# Designing a minibinder against a PepSY domain-containing protein

The target is a PepSY domain-containing protein from Paracoccaceae.

Target sequence: MRRILTTFALALVLTAGAARADNDCRVPAADWQPREAVLALAKDRGWTVTRIETDDGCYEVRGRDSEGRKLKARLDPAALAIIKLKLGEGECSVPMADWQPREAVQTLAKHNGWAVQRIKIDDGCYKILGRDGAGRKIEIALDPATLAVVETGYEFEEGDPGRFLAPGPAGTDGDSVGGLPAPDGGSAPE

Starting binder: MSDLEEFLRLLERLRPEAEEDPDIAEFFRNVELAIRSGLSPEQIVYMFLEEARFLLREVERRARR

Co-folded model of the target and the binder:
Amino acid sequence: MRRILTTFALALVLTAGAARADNDCRVPAADWQPREAVLALAKDRGWTVTRIETDDGCYEVRGRDSEGRKLKARLDPAALAIIKLKLGEGECSVPMADWQPREAVQTLAKHNGWAVQRIKIDDGCYKILGRDGAGRKIEIALDPATLAVVETGYEFEEGDPGRFLAPGPAGTDGDSVGGLPAPDGGSAPE
Amino acid sequence: MSDLEEFLRLLERLRPEAEEDPDIAEFFRNVELAIRSGLSPEQIVYMFLEEARFLLREVERRARR
């Protein structure tokens, strides 16, 4: 008799989180939170908002974080959960003749402990897609000549606790990537 | 087969997919930019071969479903 109640409660909890995180939001208009709720959420996080748009059925917030970094956030319009967060500016204009080789990017990622899924070129930068040491999905833009991080992106999956960041400006201990010593990067082929 | 020969085959296999895959379209734009920037064929293969291999694996993975 008591086992039925316990199993029922656990089953209800386990079945609550069904959908995977998705860059396209599929929320009926009736379930959307108003723009004022988005502004309140941004204020609680210490963001300065410059624009709120609707894109692919999601809210998209542009502005700056509490440290002044350019910010772009994609939010589920019902839960106001962060689906994707980008910090910095991921546009590069270095001539390709001055680029470091792809192997240097792989070496940097290994030194930072990133599990690389893909390295591509986007907006004139190298871009690493993969996971950090905490298992979070990351998207890192690098200046292709210096390998400096110019943009850090996070993609939060359904059930990731980071998509519901605590309110307030105290922030985001351990959320930044980078800050390791540069590898001895003379590995460029010659 | 040389890396250049492999790369050219990968380009041939990937080009039809660029119409429906924005990542593949962007890859081709970057290869074209490298050509216009005056990089040698060897430099281009060195820069792009691993990405081309990855993209084809992803195309083939999706096709099995």

Every structure here is modelled and every verdict on binding is a prediction, not a measurement.

## Round 1

Q: What does N30W, in the binder's second helix, do to the starting design?

A: It ranks lower. Asn30 lies against target Ile121 and hydrogen-bonds to its backbone, as a small amide can at the edge of a strand. Losing that bond may matter, but the tryptophan variant has no reliable pose to check.

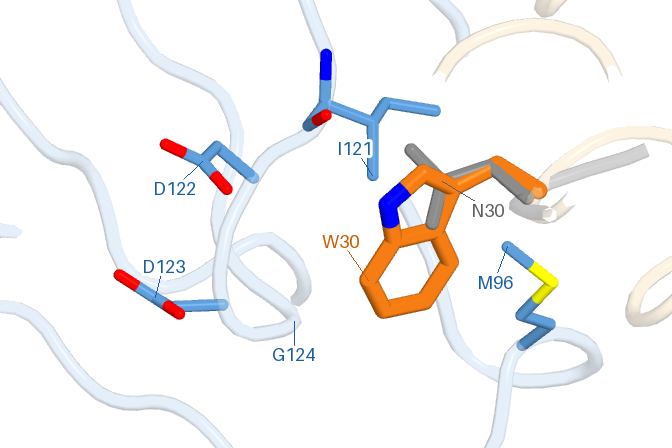
N30W is shown near target Met96 and Ile121 to Gly124, with the old side chain gray, the new one orange and target residues blue. These views use one predicted model apiece and draw its polar contacts as dashes; only those that persist from model to model count as bonds in the text.

## Round 2

Q: How does E51A, in the binder's third helix, compare with the starting design?

A: The result is a predicted loss. Glu51 forms a salt bridge with target Arg118 and rests against Lys120, two basic residues on one strand. The variant's placement is uncertain, but alanine cannot supply the negative charge this patch appears to favor.

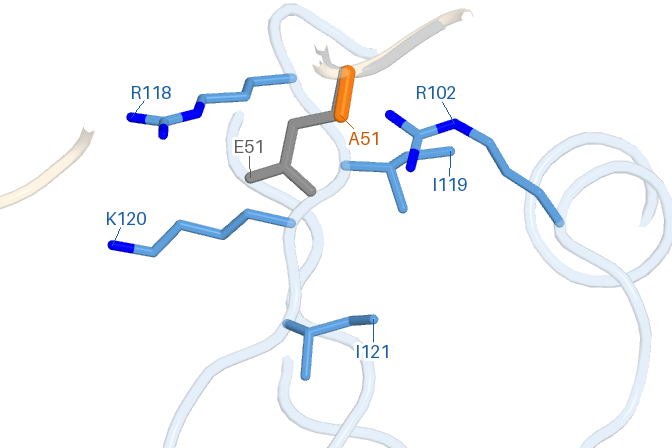
E51A is overlaid on the earlier pose, near target Arg118 and Lys120.

## Round 3

Q: What follows from F54R, further along the third helix?

A: It is expected to reduce affinity. Phe54 packs against target Arg118, and aromatic rings make good partners for arginine. Replacing the ring with a second positive charge plausibly spoils that pairing, though no dependable pose emerges.

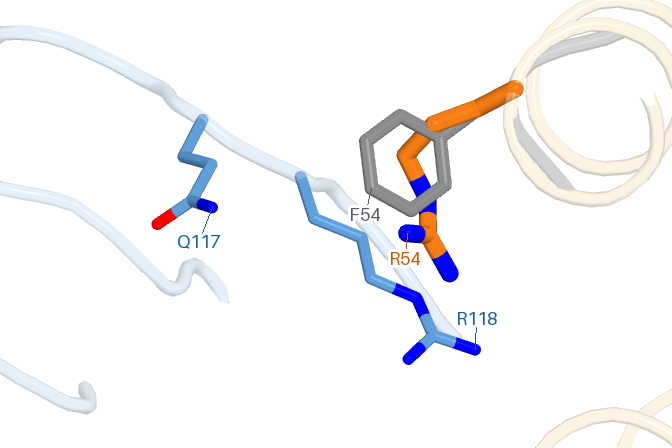
F54R is overlaid on the earlier pose, beside target Gln117 and Arg118.

## Round 4

Q: How does E51R fare?

A: The variant ranks lower, so the starting design remains the running best. The change replaces the salt-bridge partner of target Arg118 with a positive group, also near Lys120. Repulsion is a reasonable inference, although the model cannot place this binder with confidence.

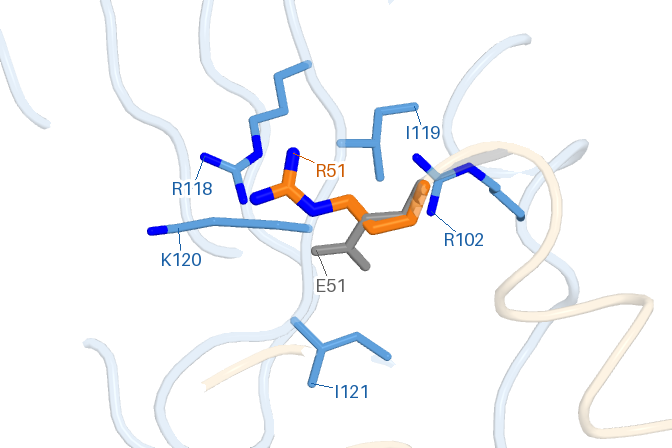
E51R is overlaid on the earlier pose, near target Arg118 and Lys120.

## Round 5

Q: What is the effect of Q43R, early in the third helix?

A: It brings a predicted gain and becomes the running best. Gln43 has no consistent contact with the target, whereas Arg43 hydrogen-bonds to the backbone of target Met96 and Trp99 and lies against Ala97. Arginine's length and multiple donors suit exposed backbone carbonyls. These bonds seem to outweigh two lost packing contacts, binder Asp23 with target Arg118 and binder Met47 with target Ile121.

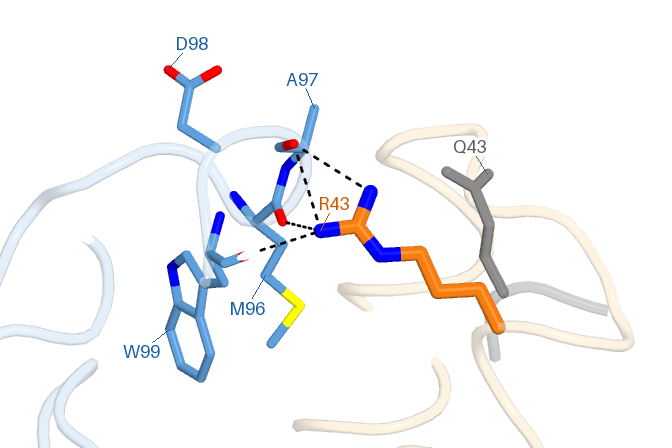
Q43R is shown with target Met96, Ala97, Asp98 and Trp99.

## Round 6

Q: With Arg43 in place, what does M47F do?

A: It ranks far lower. Met47, in the third helix, nestles against target Trp99. A flexible methionine can adapt to that surface where a rigid ring may not fit, but without a trustworthy pose this remains a guess.

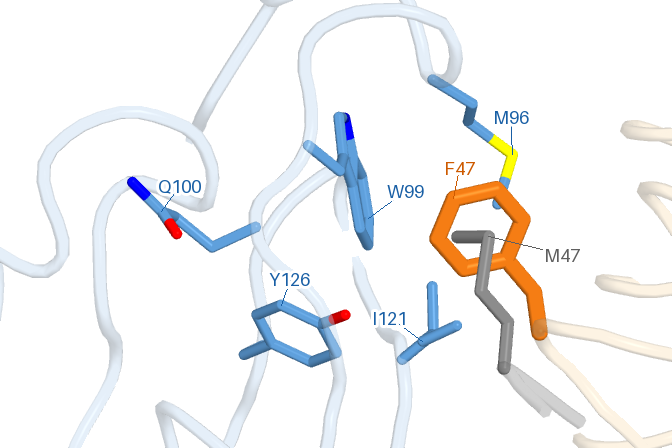
M47F is shown among target Met96, Trp99, Gln100, Ile121 and Tyr126.

## Round 7

Q: What about F48L, at the next position?

A: The predicted loss is large. Phe48 makes a hydrophobic contact with target Ile121. Leucine is also hydrophobic, yet the variant finds no convincing pose, and the contacts do not explain so steep a drop.

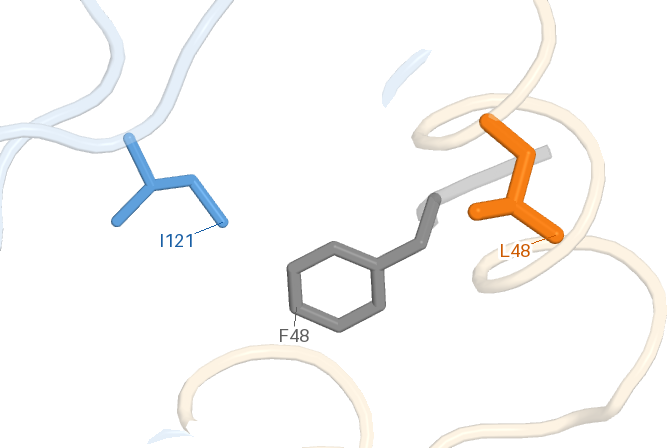
F48L is overlaid on the earlier pose, beside target Ile121.

## Round 8

Q: How does Y46D, also in the third helix, compare with the running best?

A: It ranks higher and is carried forward alongside Q43R. Tyr46 only grazes target Arg102, while Asp46 sits near target Glu103, a like charge that would normally be unfavorable. The contacts leave this gain unexplained.

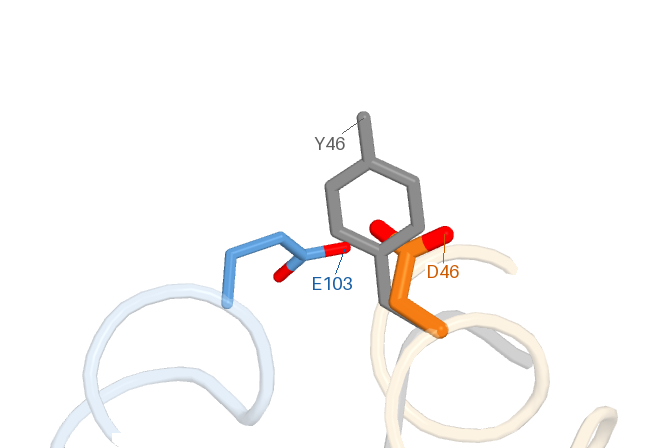
Y46D is shown with target Glu103.

## Round 9

Q: What happens with E50W, one turn along the same helix?

A: Affinity is expected to fall. Glu50 and Trp50 both pack against Arg102 on a target helix, so the larger side chain gains no new partner. Giving up a negative charge beside that arginine may be the cost.

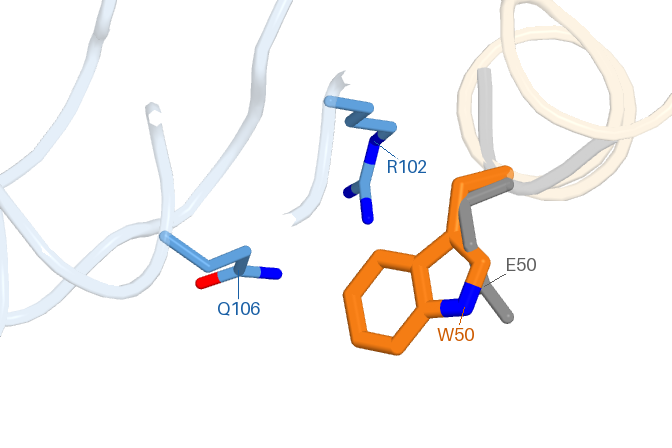
E50W is shown with target Arg102 and Gln106.

## Round 10

Q: What does F54R do now that the binder carries Arg43 and Asp46?

A: It ranks far below the running best. Phe54 leans on target Arg118, but Arg54 makes no lasting contact, and binder Asp23 loses its salt bridge to target Lys120. The ring appears to help hold the binder against this strand.

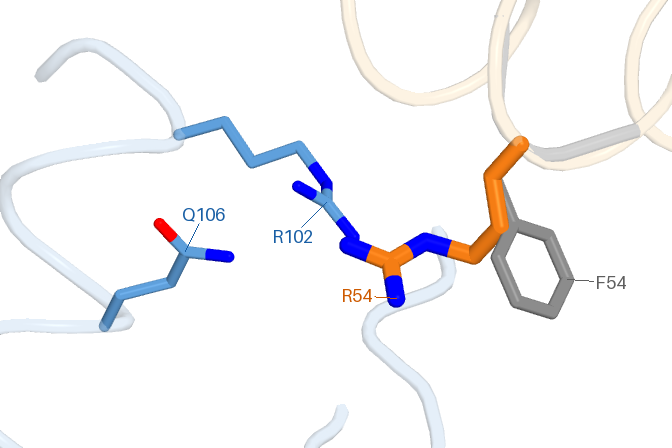
F54R is shown with target Arg102 and Gln106, with the old binder overlaid on the new pose.

## Round 11

Q: And how does F54D fare?

A: This change gives a large predicted loss. Asp54 forms a salt bridge with target Arg102 in place of the ring's contact with Arg118. The binder shifts, and its Glu51 loses both its packing and its salt bridge with Arg118. Since either charge ranks lower at position 54, the ring's packing is probably what counts.

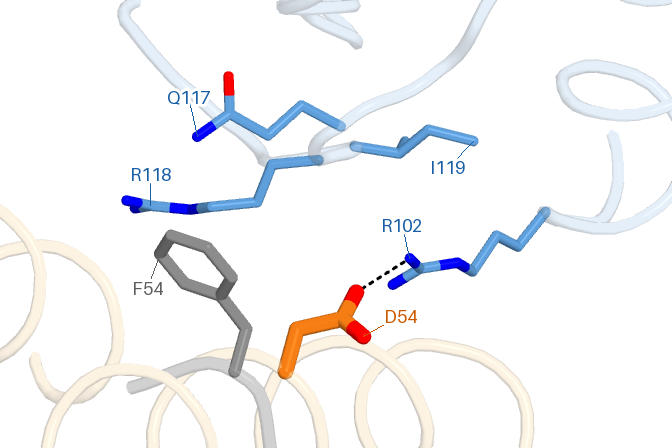
F54D is shown with target Arg102, Gln117, Arg118 and Ile119.

## Round 12

Q: What is the effect of E51D?

A: It is expected to enhance affinity, and the running best now carries Q43R, Y46D and E51D. Asp51 keeps the salt bridge to target Arg118 but gives up Glu51's packing against Arg118 and Lys120. Elsewhere, binder Glu26 comes near the like-charged target Asp123. Together with the alanine and arginine results, this suggests that the negative charge is essential, though the contacts do not show why the shorter acid does better.

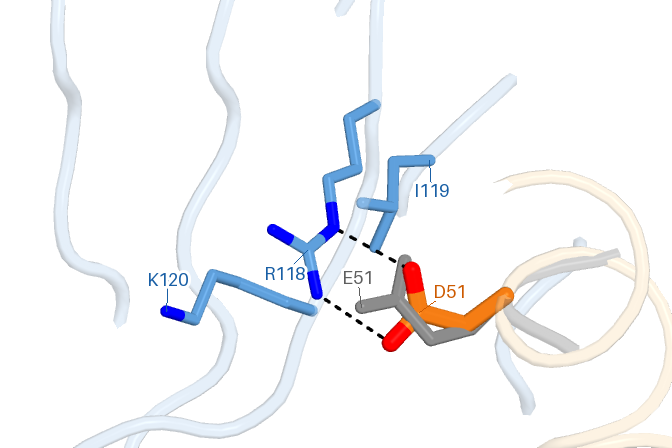
E51D is shown with target Arg118, Ile119 and Lys120.

## Round 13

Q: What does L33E, in the second helix, do?

A: The ranking is about level, and the change is not kept. Glu33 rests on target Met96 just as Leu33 does, perhaps using the nonpolar stem of its side chain.

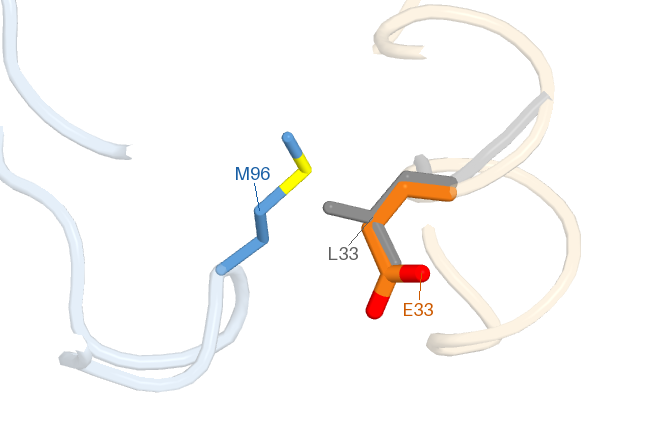
L33E is shown with target Met96.

## Round 14

Q: How does E26T, earlier in that helix, compare?

A: Predicted affinity is essentially unchanged, so Glu26 stays. It forms a salt bridge with target Lys120 and packs against Asp122, but lies close to the negative charges of both Asp122 and Asp123. Thr26 merely brushes target Ile121 and Asp122. Binder Asp23 also loses its bridge to Lys120, and binder Arg43 its bond to the backbone of target Ala97. Relief from repulsion may offset these losses.

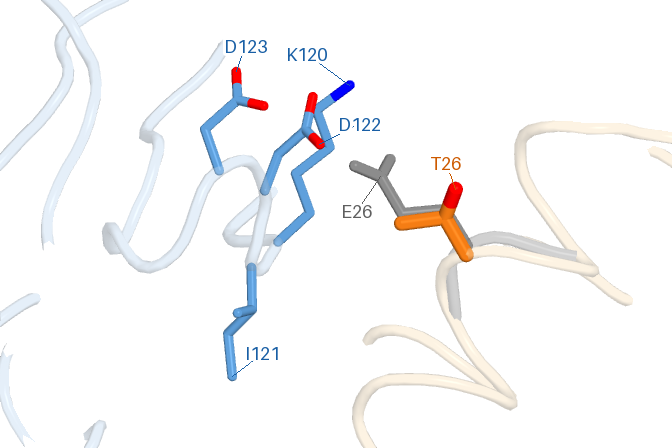
E26T is shown with target Lys120, Ile121, Asp122 and Asp123.

## Round 15

Q: What does N30W do on the current running best?

A: This time it ranks about the same, and it is not adopted. Trp30 gives up the hydrogen bond to the target Ile121 backbone but spreads across target Met96 and Ile121 to Gly124. Binder Asp46 gains a bond to the backbone of target Arg102, while binder Arg43 loses its bond to Ala97. Binder Glu26 loses its bridge to target Lys120 and moves away from Asp123. The trade seems even here, and the contrast with round 1 suggests that it depends on the rest of the binder.

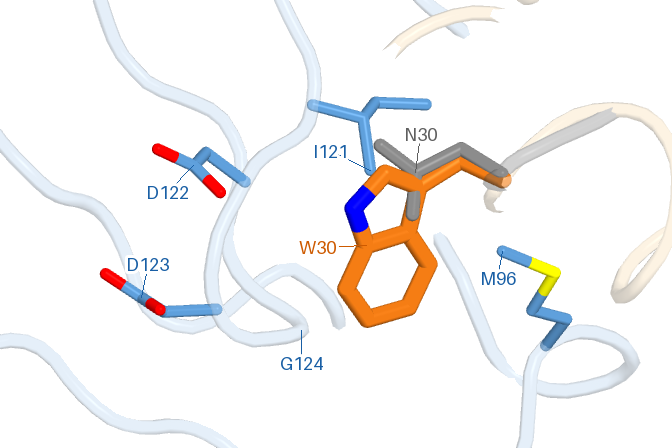
N30W is shown with target Met96 and Ile121 to Gly124, with the old binder overlaid on the new pose.

## Round 16

Q: What follows from A34V, in the second helix?

A: A large drop in affinity is predicted. Ala34 scarcely reaches target Met96, and Val34 packs against it. However, binder Asp23 loses its salt bridges to target Arg118 and Lys120, and binder Glu26 moves away from target Asp123. The added bulk may push the helix out of position.

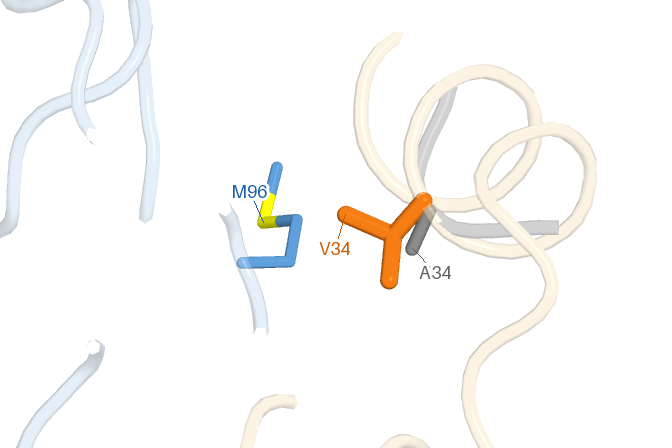
A34V is shown with target Met96, with the old binder overlaid on the new pose.

## Round 17

Q: How does F48V fare?

A: It shows no clear predicted gain or loss, and Phe48 is retained. Val48 makes only glancing contact with target Ile121, so the ring's packing seems dispensable in this design. Leucine ranks far lower in round 7, on an earlier binder, and side-chain size alone cannot account for both results.

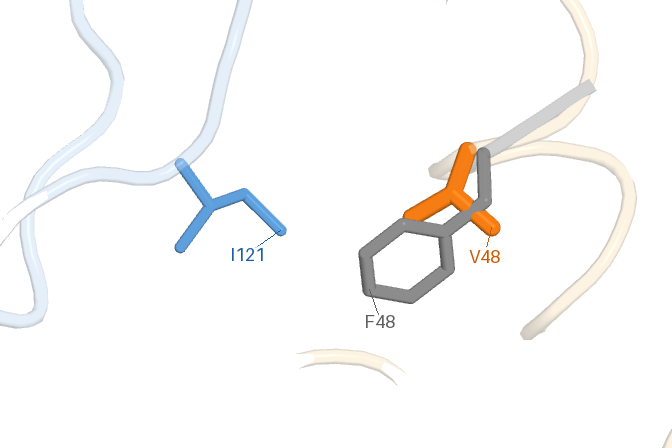
F48V is shown with target Ile121.

## Round 18

Q: What does A34L do?

A: It ranks far lower. Leucine adds bulk where Ala34 just skims target Met96, and the variant has no reliable pose. Taken with the valine result, this suggests there is little room at position 34.

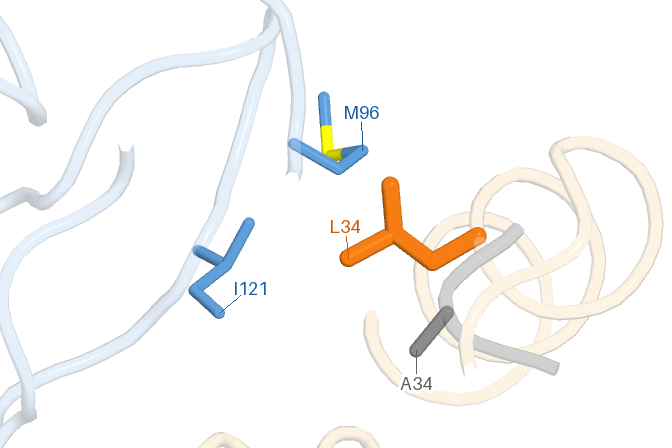
A34L is shown with target Met96 and Ile121.

## The best design and what the target wants

The best design combines Q43R, Y46D and E51D. It ranks far higher than the start, and its interface is predicted with confidence.

Final binder: MSDLEEFLRLLERLRPEAEEDPDIAEFFRNVELAIRSGLSPERIVDMFLEDARFLLREVERRARR

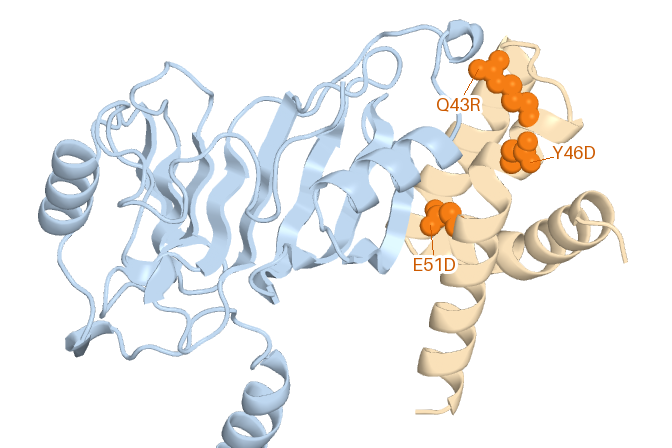
The whole final complex is shown with the target pale blue, the binder pale orange and the side chains that differ from the start as orange spheres.

Along the target's strand, the predictions favor acids facing Arg118 and Lys120. Binder Asp23 bridges to both, and position 51 does best as aspartate, with Phe54 packed against Arg118. At the other end of the interface, they favor Arg43, which bonds to the backbone of target Met96, Ala97 and Trp99. Flexible Met47 and binder Leu39 provide nearby packing, and position 34 does best small. Beside target Arg102 and Glu103, the preferred binder residues are Glu50 and Asp46, the latter for unclear reasons.

Binder positions 26 and 33 appear more tolerant. Asn30 and Phe48, both against target Ile121, are safer left alone, since their replacements at best break even. The predictions argue against removing or reversing the charge at 51, putting a charge at 54, adding bulk at 34, or placing phenylalanine at 47, leucine at 48 or tryptophan at 50.